Interviewer: One arginine stands out at this site, reaching from a target loop to both chains of an antibody Fv. The target is the cyclic di-GMP phosphodiesterase response regulator RpfG: MLPIADWVLKHHEWWNGGGYPLALSGEEIPLECRILAIADAYDAMTSDRPYRKAMSHAAAVKELQAYSGRQFDPSLVDIFTSIYGEHA

The starting Fv is: VH: EVHLLESGGNLVQPGGSLRLSCAASGFTIDDYPMSWVRQAPGKGLEWVSGVSGIDDTIDYADAVKGRFTITRDNSKNTLYLQMNSLRAEDTAIYYCAKSLRVIEPGAFDSWGQGTLVTVSS VL: DIQMTQSPSSLSASVGDRVTITCQASQDIGNFLAWYQQKPGKAPELRIYDASSLHTGVPSRFSGSGSGTDFTFTISSLQPEDIATYYCQQSFKRLLTFGPGTKVDIK

In silico complex, binder last:
Amino acid sequence: MLPIADWVLKHHEWWNGGGYPLALSGEEIPLECRILAIADAYDAMTSDRPYRKAMSHAAAVKELQAYSGRQFDPSLVDIFTSIYGEHA
Amino acid sequence: EVHLLESGGNLVQPGGSLRLSCAASGFTIDDYPMSWVRQAPGKGLEWVSGVSGIDDTIDYADAVKGRFTITRDNSKNTLYLQMNSLRAEDTAIYYCAKSLRVIEPGAFDSWGQGTLVTVSS
Amino acid sequence: DIQMTQSPSSLSASVGDRVTITCQASQDIGNFLAWYQQKPGKAPELRIYDASSLHTGVPSRFSGSGSGTDFTFTISSLQPEDIATYYCQQSFKRLLTFGPGTKVDIK
Repeated sequence: MLPIADWVLKHHEWWNGGGYPLALSGEEIPLECRILAIADAYDAMTSDRPYRKAMSHAAAVKELQAYSGRQFDPSLVDIFTSIYGEHA
Repeated sequence: EVHLLESGGNLVQPGGSLRLSCAASGFTIDDYPMSWVRQAPGKGLEWVSGVSGIDDTIDYADAVKGRFTITRDNSKNTLYLQMNSLRAEDTAIYYCAKSLRVIEPGAFDSWGQGTLVTVSS
Repeated sequence: DIQMTQSPSSLSASVGDRVTITCQASQDIGNFLAWYQQKPGKAPELRIYDASSLHTGVPSRFSGSGSGTDFTFTISSLQPEDIATYYCQQSFKRLLTFGPGTKVDIK
């Protein structure tokens, strides 16, 4: 219960310390939260919404790369990109 | 073609309120982070407020926090800025701006022509 | 907050001259920097994003370089239509900030 609530609370933290609620940076952010941040952003981009069509997988990967080092952990973005690059 | 059109700028007294609108066309406003950026007469650009593209997180510059409210109406494809407790230093041209990328506010690739807000007794 | 400075505050140059403007951030912002051109009486227009990427439709005489804290915007051969004020802007942190601007005139 508490670990899951902590992950929900902290998955909006940014790698560069610009996120919320605590403005944690780098490895101060739990690994699970860093992973969840990428997964949530990817899912939001690749899912239809009432006023928005899903973007392509390739376009979503490029967006994640554009925010590497700002919002997202660069090493996790590299891993994610490596997996998708092989299947693209 | 992407187009942004601001309206609602006016002359108001200090302490007054105004609501700005930004009508968007050529794209879906829910797809991109949107911001308000202002420019006082003869001065530089100042970011005021923005809403993120994918999780609708809202941020305000310290100078306007608690007085201004940004909202996005996806059914009308329109961005709003409700301005309360206006001060002389809020006098500016207010621009609506669309971000190039889709997650968080960043480089603004489209701007409206602006709407003038004058706060004076 | 991240403060942005620009140099010079203004300049005059002849048509065909190479023009260089610098922008400095108060902390490392990686490459999260944009450059805007604002002509008198008009809204700003994006010229460069990600420090060095040319926005679609922007003439190749415009370029940007730098990373970290020091950035340069260059017009390789100044044209009459380039009379404007140029602003840098960081997007590294949530609270976006602009430089104070550099006014470019023709002699």

How should we read the results?

Designer: All structures and binding effects here come from computation, with none measured. HC and LC mark the antibody's heavy and light chains, and unmarked residues, like that arginine, Arg70, are the target's. Numbering is sequential along each chain.

Interviewer: What does the first round, HC Ile54Glu + HC Pro105Leu, do?

Designer: Predicted affinity is lower, and the model cannot place the antibody reliably. Originally, HC Ile54 in CDR-H2 rests against Ala41 and Ala44, while HC Pro105 in CDR-H3 makes a backbone hydrogen bond to Arg70. A charge probably suits those alanines poorly, but either edit could be responsible.

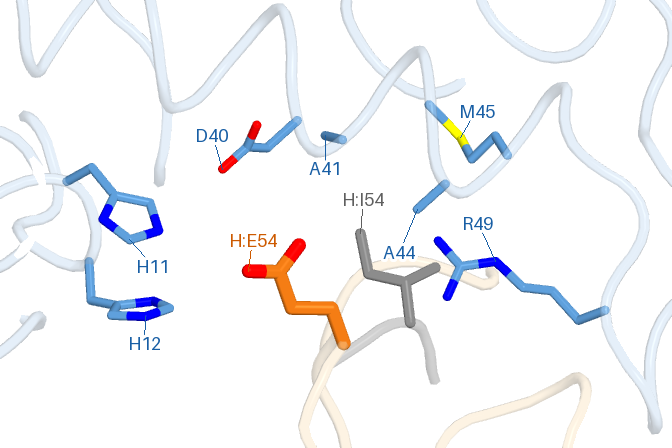
HC Ile54Glu near Ala41, Ala44 and Arg49, with the old side chain gray, the new one orange and the target blue. Throughout, dashed lines are the polar contacts of just the one model drawn; the description keeps to bonds found in a majority of the models.

Interviewer: And HC Glu104Asp + LC Lys93Arg?

Designer: The pair comes out behind in the prediction, again without a dependable pose. HC Glu104 in CDR-H3 normally lies against Trp14 and Tyr67, and LC Lys93 in CDR-L3 hydrogen-bonds to the Asn16 backbone. Both charges are preserved, so reach or shape may matter.

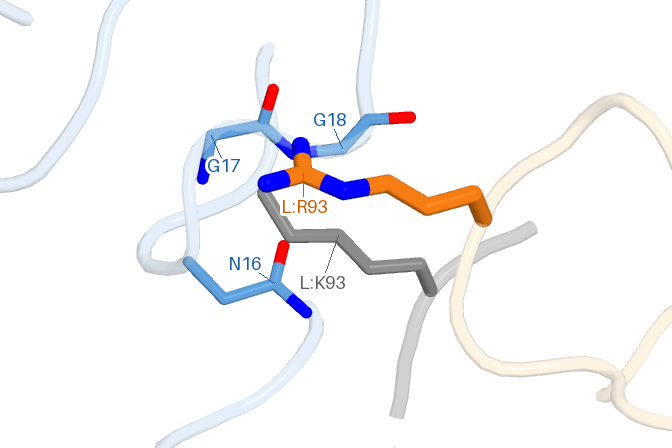
LC Lys93Arg beside Asn16, Gly17 and Gly18.

Interviewer: What about HC Ile54Val alone?

Designer: It is predicted to weaken binding. No clear pose emerges, but valine is a carbon shorter and may cover Ala41 and Ala44 less well.

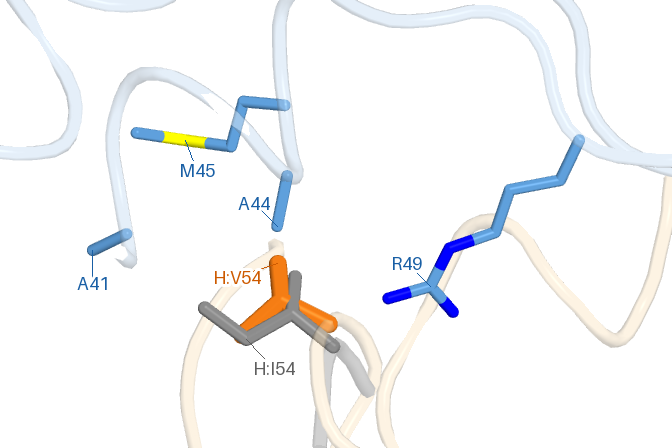
HC Ile54Val near Ala41, Ala44 and Met45.

Interviewer: How does HC Asp55Trp + LC Ser91Arg fare?

Designer: Predicted affinity is about the same, so the starting design stays. In CDR-H2, the aspartate only grazes His12, whereas tryptophan leans on Ala41. In CDR-L3, arginine keeps the backbone bond to Arg70 but brings two positive charges close together. A gain and a penalty may cancel.

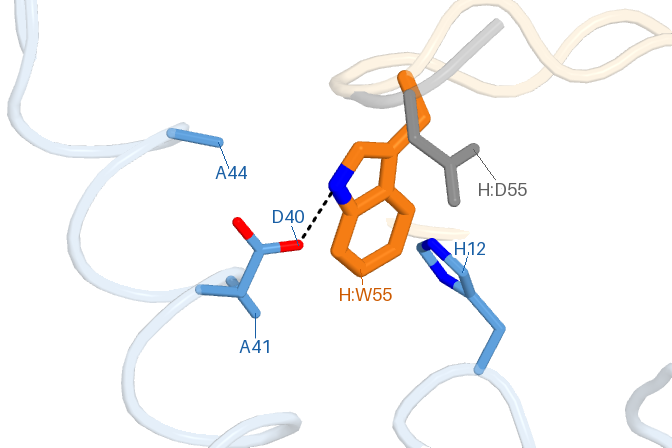
HC Asp55Trp near His12, Asp40 and Ala41.

Interviewer: And HC Asp55His + LC Phe92Trp?

Designer: This comes out ahead in the prediction and becomes the best design so far. Histidine hydrogen-bonds to Asp40, a partner an acid would tend to repel. In CDR-L3, tryptophan keeps phenylalanine's contacts with Asn16, spreads over Gly69 and Arg70, and adds a backbone bond to Arg70, although HC Pro105 loses its own. Either edit, or both, could supply the gain.

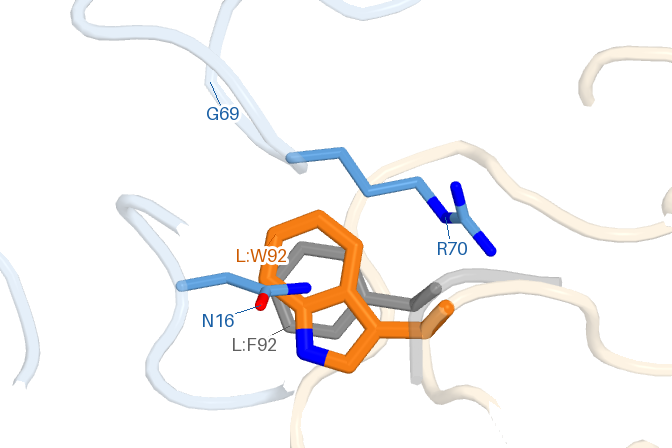
LC Phe92Trp beside Asn16, Gly69 and Arg70.

Interviewer: What does HC Asp31Ser do on top of that?

Designer: Predicted affinity is higher, and the edit carries forward. Both side chains sit against Arg52 from CDR-H1, so the contacts don't explain the improvement.

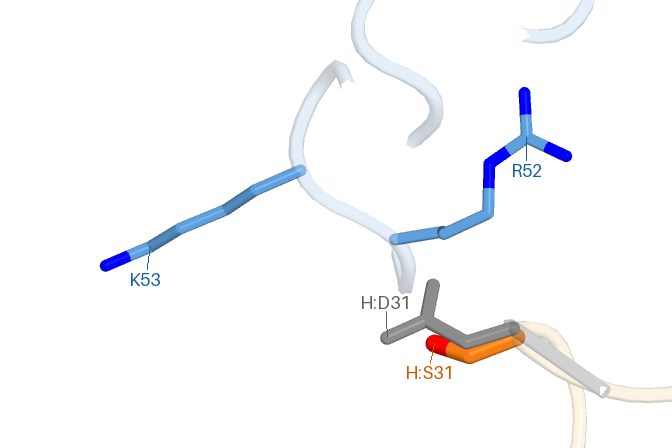
HC Asp31Ser near Arg52 and Lys53.

Interviewer: Then HC Ser31Asn + HC Arg101Gln + LC Lys93Arg?

Designer: That design is less likely to bind, by the model. Asparagine still meets Arg52. In CDR-H3, glutamine keeps Glu63 and Tyr67 but loses Ala66, and gives up a positive charge near the acidic Glu63. The new LC arginine bonds to the Asn16 backbone, while backbone-mediated bonds to Tyr51 and Arg49 disappear elsewhere. The blame can't be assigned to one edit.

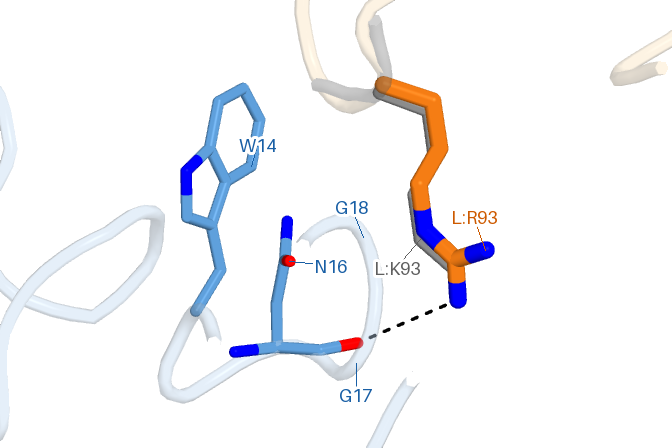
LC Lys93Arg near Trp14, Asn16 and Gly18.

Interviewer: What happens with HC Asp30Ile + HC Ser31Tyr + HC His55Asn?

Designer: It falls behind the best design so far in the prediction. In CDR-H1, isoleucine trades a salt bridge with Arg49 for packing against Tyr51 and Arg52, and tyrosine extends to Met55. Asparagine loses the bond to Asp40. The added bulk apparently fails to repay the lost polar contacts.

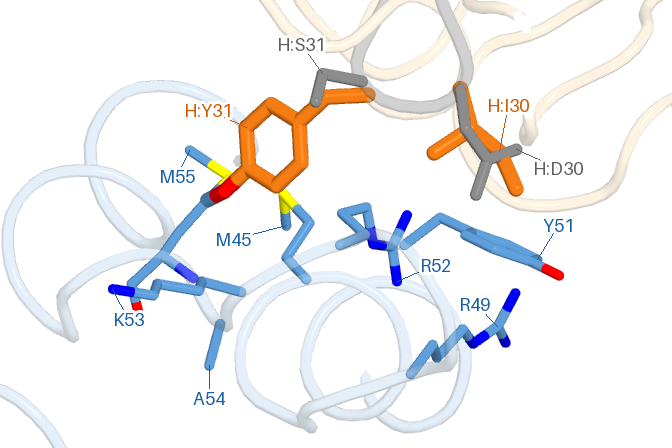
HC Asp30Ile + HC Ser31Tyr near Arg49, Tyr51, Arg52 and Met55.

Interviewer: And HC Ile54Val + HC His55Phe + HC Pro105Glu?

Designer: Together they are predicted to weaken binding. Glutamate restores the backbone bond to Arg70, but phenylalanine lies against Asp40 and Ala41 with no way to hydrogen-bond. Valine keeps Ala44 and loses Ala41, consistent with its earlier result alone.

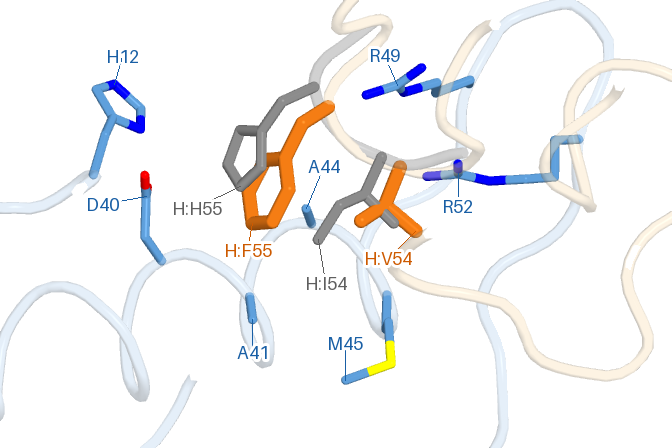
HC Ile54Val + HC His55Phe near Asp40, Ala41 and Ala44.

Interviewer: How about HC Pro105Ile by itself?

Designer: Predicted affinity is lower. Isoleucine makes a backbone bond to Arg70, which proline now only brushes, and HC Ile103 gains Leu64 and a backbone bond to Glu63. However, HC Asp30 and HC Ile54 lose their links to Arg49. Proline's rigid ring may help set the way the antibody sits.

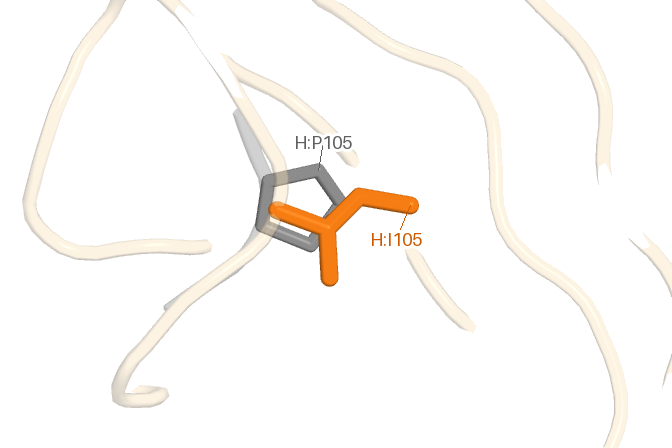
HC Pro105Ile, with no target residue near enough to be drawn.

Interviewer: What of HC His55Glu + HC Glu104Gly?

Designer: By the model, this pair is less likely to bind. Glutamate loses the bond to Asp40 and may be repelled by it. Glycine keeps the backbone bond to Tyr67 but gives up Trp14. The same HC Ile103 gains appear, and the Arg49 salt bridge goes. Neither edit's effect is isolated.

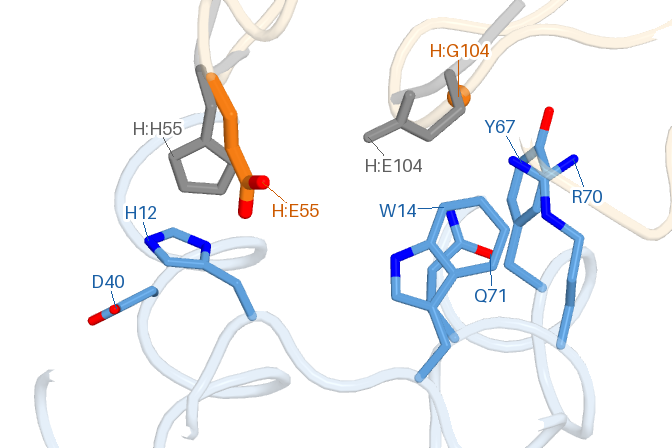
HC Glu104Gly + HC His55Glu near His12, Trp14, Asp40 and Tyr67.

Interviewer: And HC Val102Ile + HC Glu104Asp + LC Lys93Asp?

Designer: Predicted affinity is far lower, with no trustworthy pose. HC Val102 in CDR-H3 ordinarily nestles among Met45, Met55 and Glu63, where isoleucine might be crowded. The other edits shorten the acid by Trp14 and reverse the charge by Asn16 and Gly18, so the cause is uncertain.

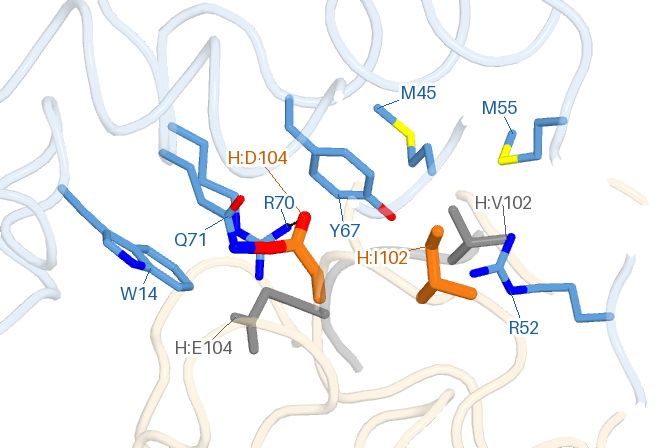
HC Val102Ile + HC Glu104Asp near Trp14, Met45, Met55 and Tyr67.

Interviewer: What does HC Thr28Asp do?

Designer: It comes out level in the prediction and isn't kept. This CDR-H1 threonine hydrogen-bonds to the Tyr51 backbone, while aspartate only skims Tyr51 and Arg52. That bond seems dispensable.

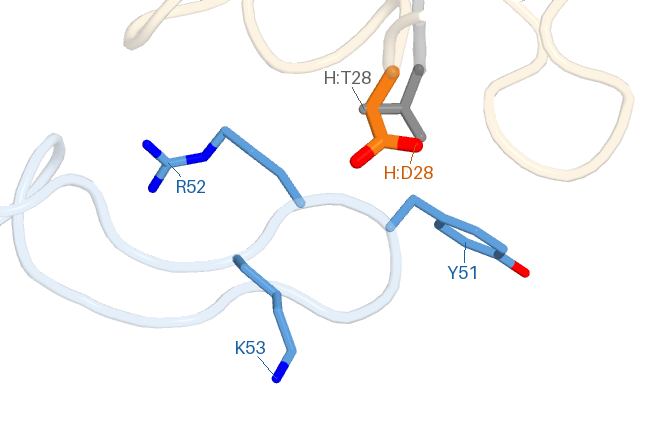
HC Thr28Asp beside Tyr51, Arg52 and Lys53.

Interviewer: And LC Arg94Lys?

Designer: Predicted binding hardly changes, so arginine stays. From CDR-L3 it lies against Trp14 and Tyr20. Lysine keeps only Trp14, and HC Arg101 slips off Glu63. Either long, positive side chain appears adequate beside the tryptophan ring.

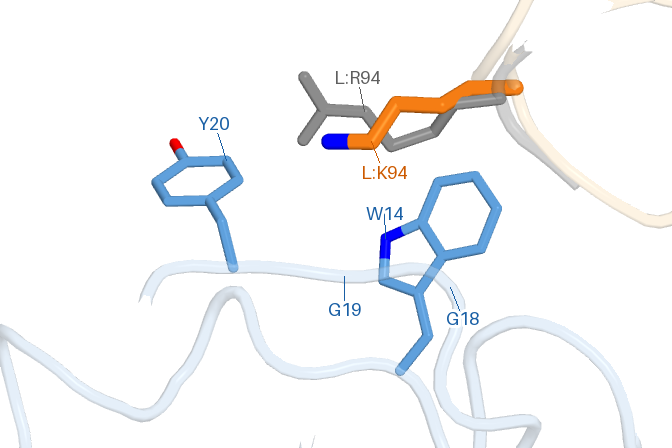
LC Arg94Lys near Trp14 and Tyr20.

Interviewer: What about HC Asp30Gly + HC Ser99Asp + HC Glu104Gly?

Designer: These are predicted to strengthen binding, and all are kept. HC Gly30 gives up the Arg49 salt bridge, and HC Asp99 in CDR-H3 just reaches Tyr67, where serine had no lasting contact. HC Gly104 loses Trp14, but its backbone now bonds to Arg70 and Gln71 as well as Tyr67. HC Pro105 regains its Arg70 bond as LC Trp92 loses one, and HC Ile103 again picks up Leu64 and the Glu63 bond. Glycine may let the loop settle closer, but it didn't form those extra bonds alongside HC Glu55, so the credit belongs to the combination.

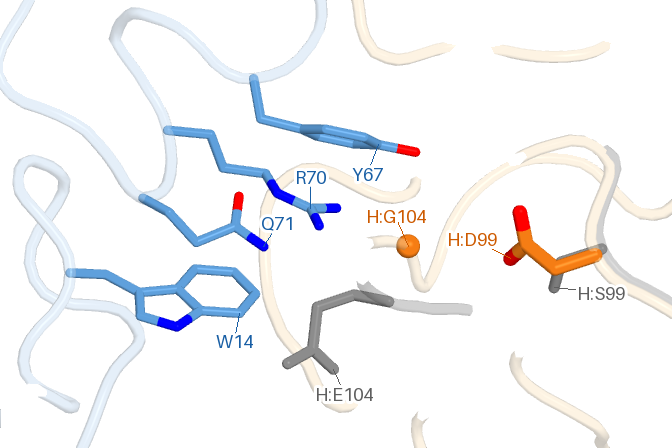
HC Glu104Gly + HC Ser99Asp near Trp14, Tyr67, Arg70 and Gln71.

Interviewer: Which design is best overall?

Designer: That last one, carrying HC Asp30Gly + HC Asp31Ser + HC Asp55His + HC Ser99Asp + HC Glu104Gly + LC Phe92Trp. It comes out far ahead of the start in the prediction, with a moderately confident interface: VH: EVHLLESGGNLVQPGGSLRLSCAASGFTIGSYPMSWVRQAPGKGLEWVSGVSGIHDTIDYADAVKGRFTITRDNSKNTLYLQMNSLRAEDTAIYYCAKDLRVIGPGAFDSWGQGTLVTVSS VL: DIQMTQSPSSLSASVGDRVTITCQASQDIGNFLAWYQQKPGKAPELRIYDASSLHTGVPSRFSGSGSGTDFTFTISSLQPEDIATYYCQQSWKRLLTFGPGTKVDIK

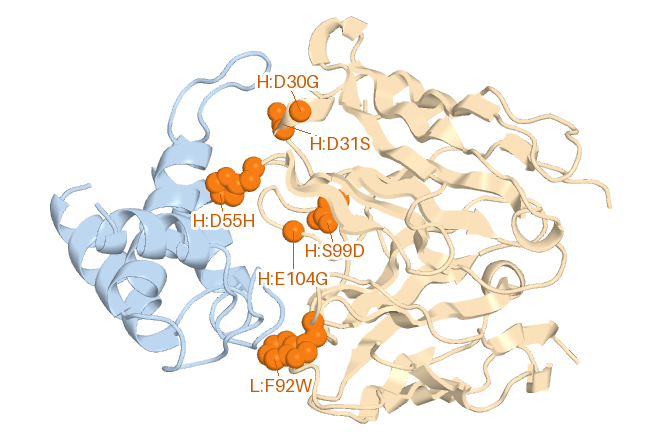
The whole final complex, with the target pale blue, the binder pale orange and side chains that differ from the start as orange spheres.

Interviewer: So what does this target want from a binder?

Designer: The predictions favor a CDR-H3 with HC Arg101 by Glu63, hydrophobic HC Val102 against Met55, and HC Ile103 against Met45, Leu64, Tyr67 and Phe72. Its backbone bonds to the stretch from Tyr67 to Gln71, through HC Gly104 and HC Pro105 in the best combination. They favor HC Ile54 over the two alanines and a small, neutral HC Ser31 by Arg52. As a pair, they also favor a hydrogen-bonding HC His55 facing Asp40 and a broad aromatic LC Trp92 across Asn16 and Arg70.

They argue against shortening HC Ile54 or replacing HC Pro105 and, less directly, against aspartate at HC 104 or losing the bond to Asp40. HC 28 and LC 94 tolerate the edits tried, and the Arg49 salt bridge can be given up in the right combination.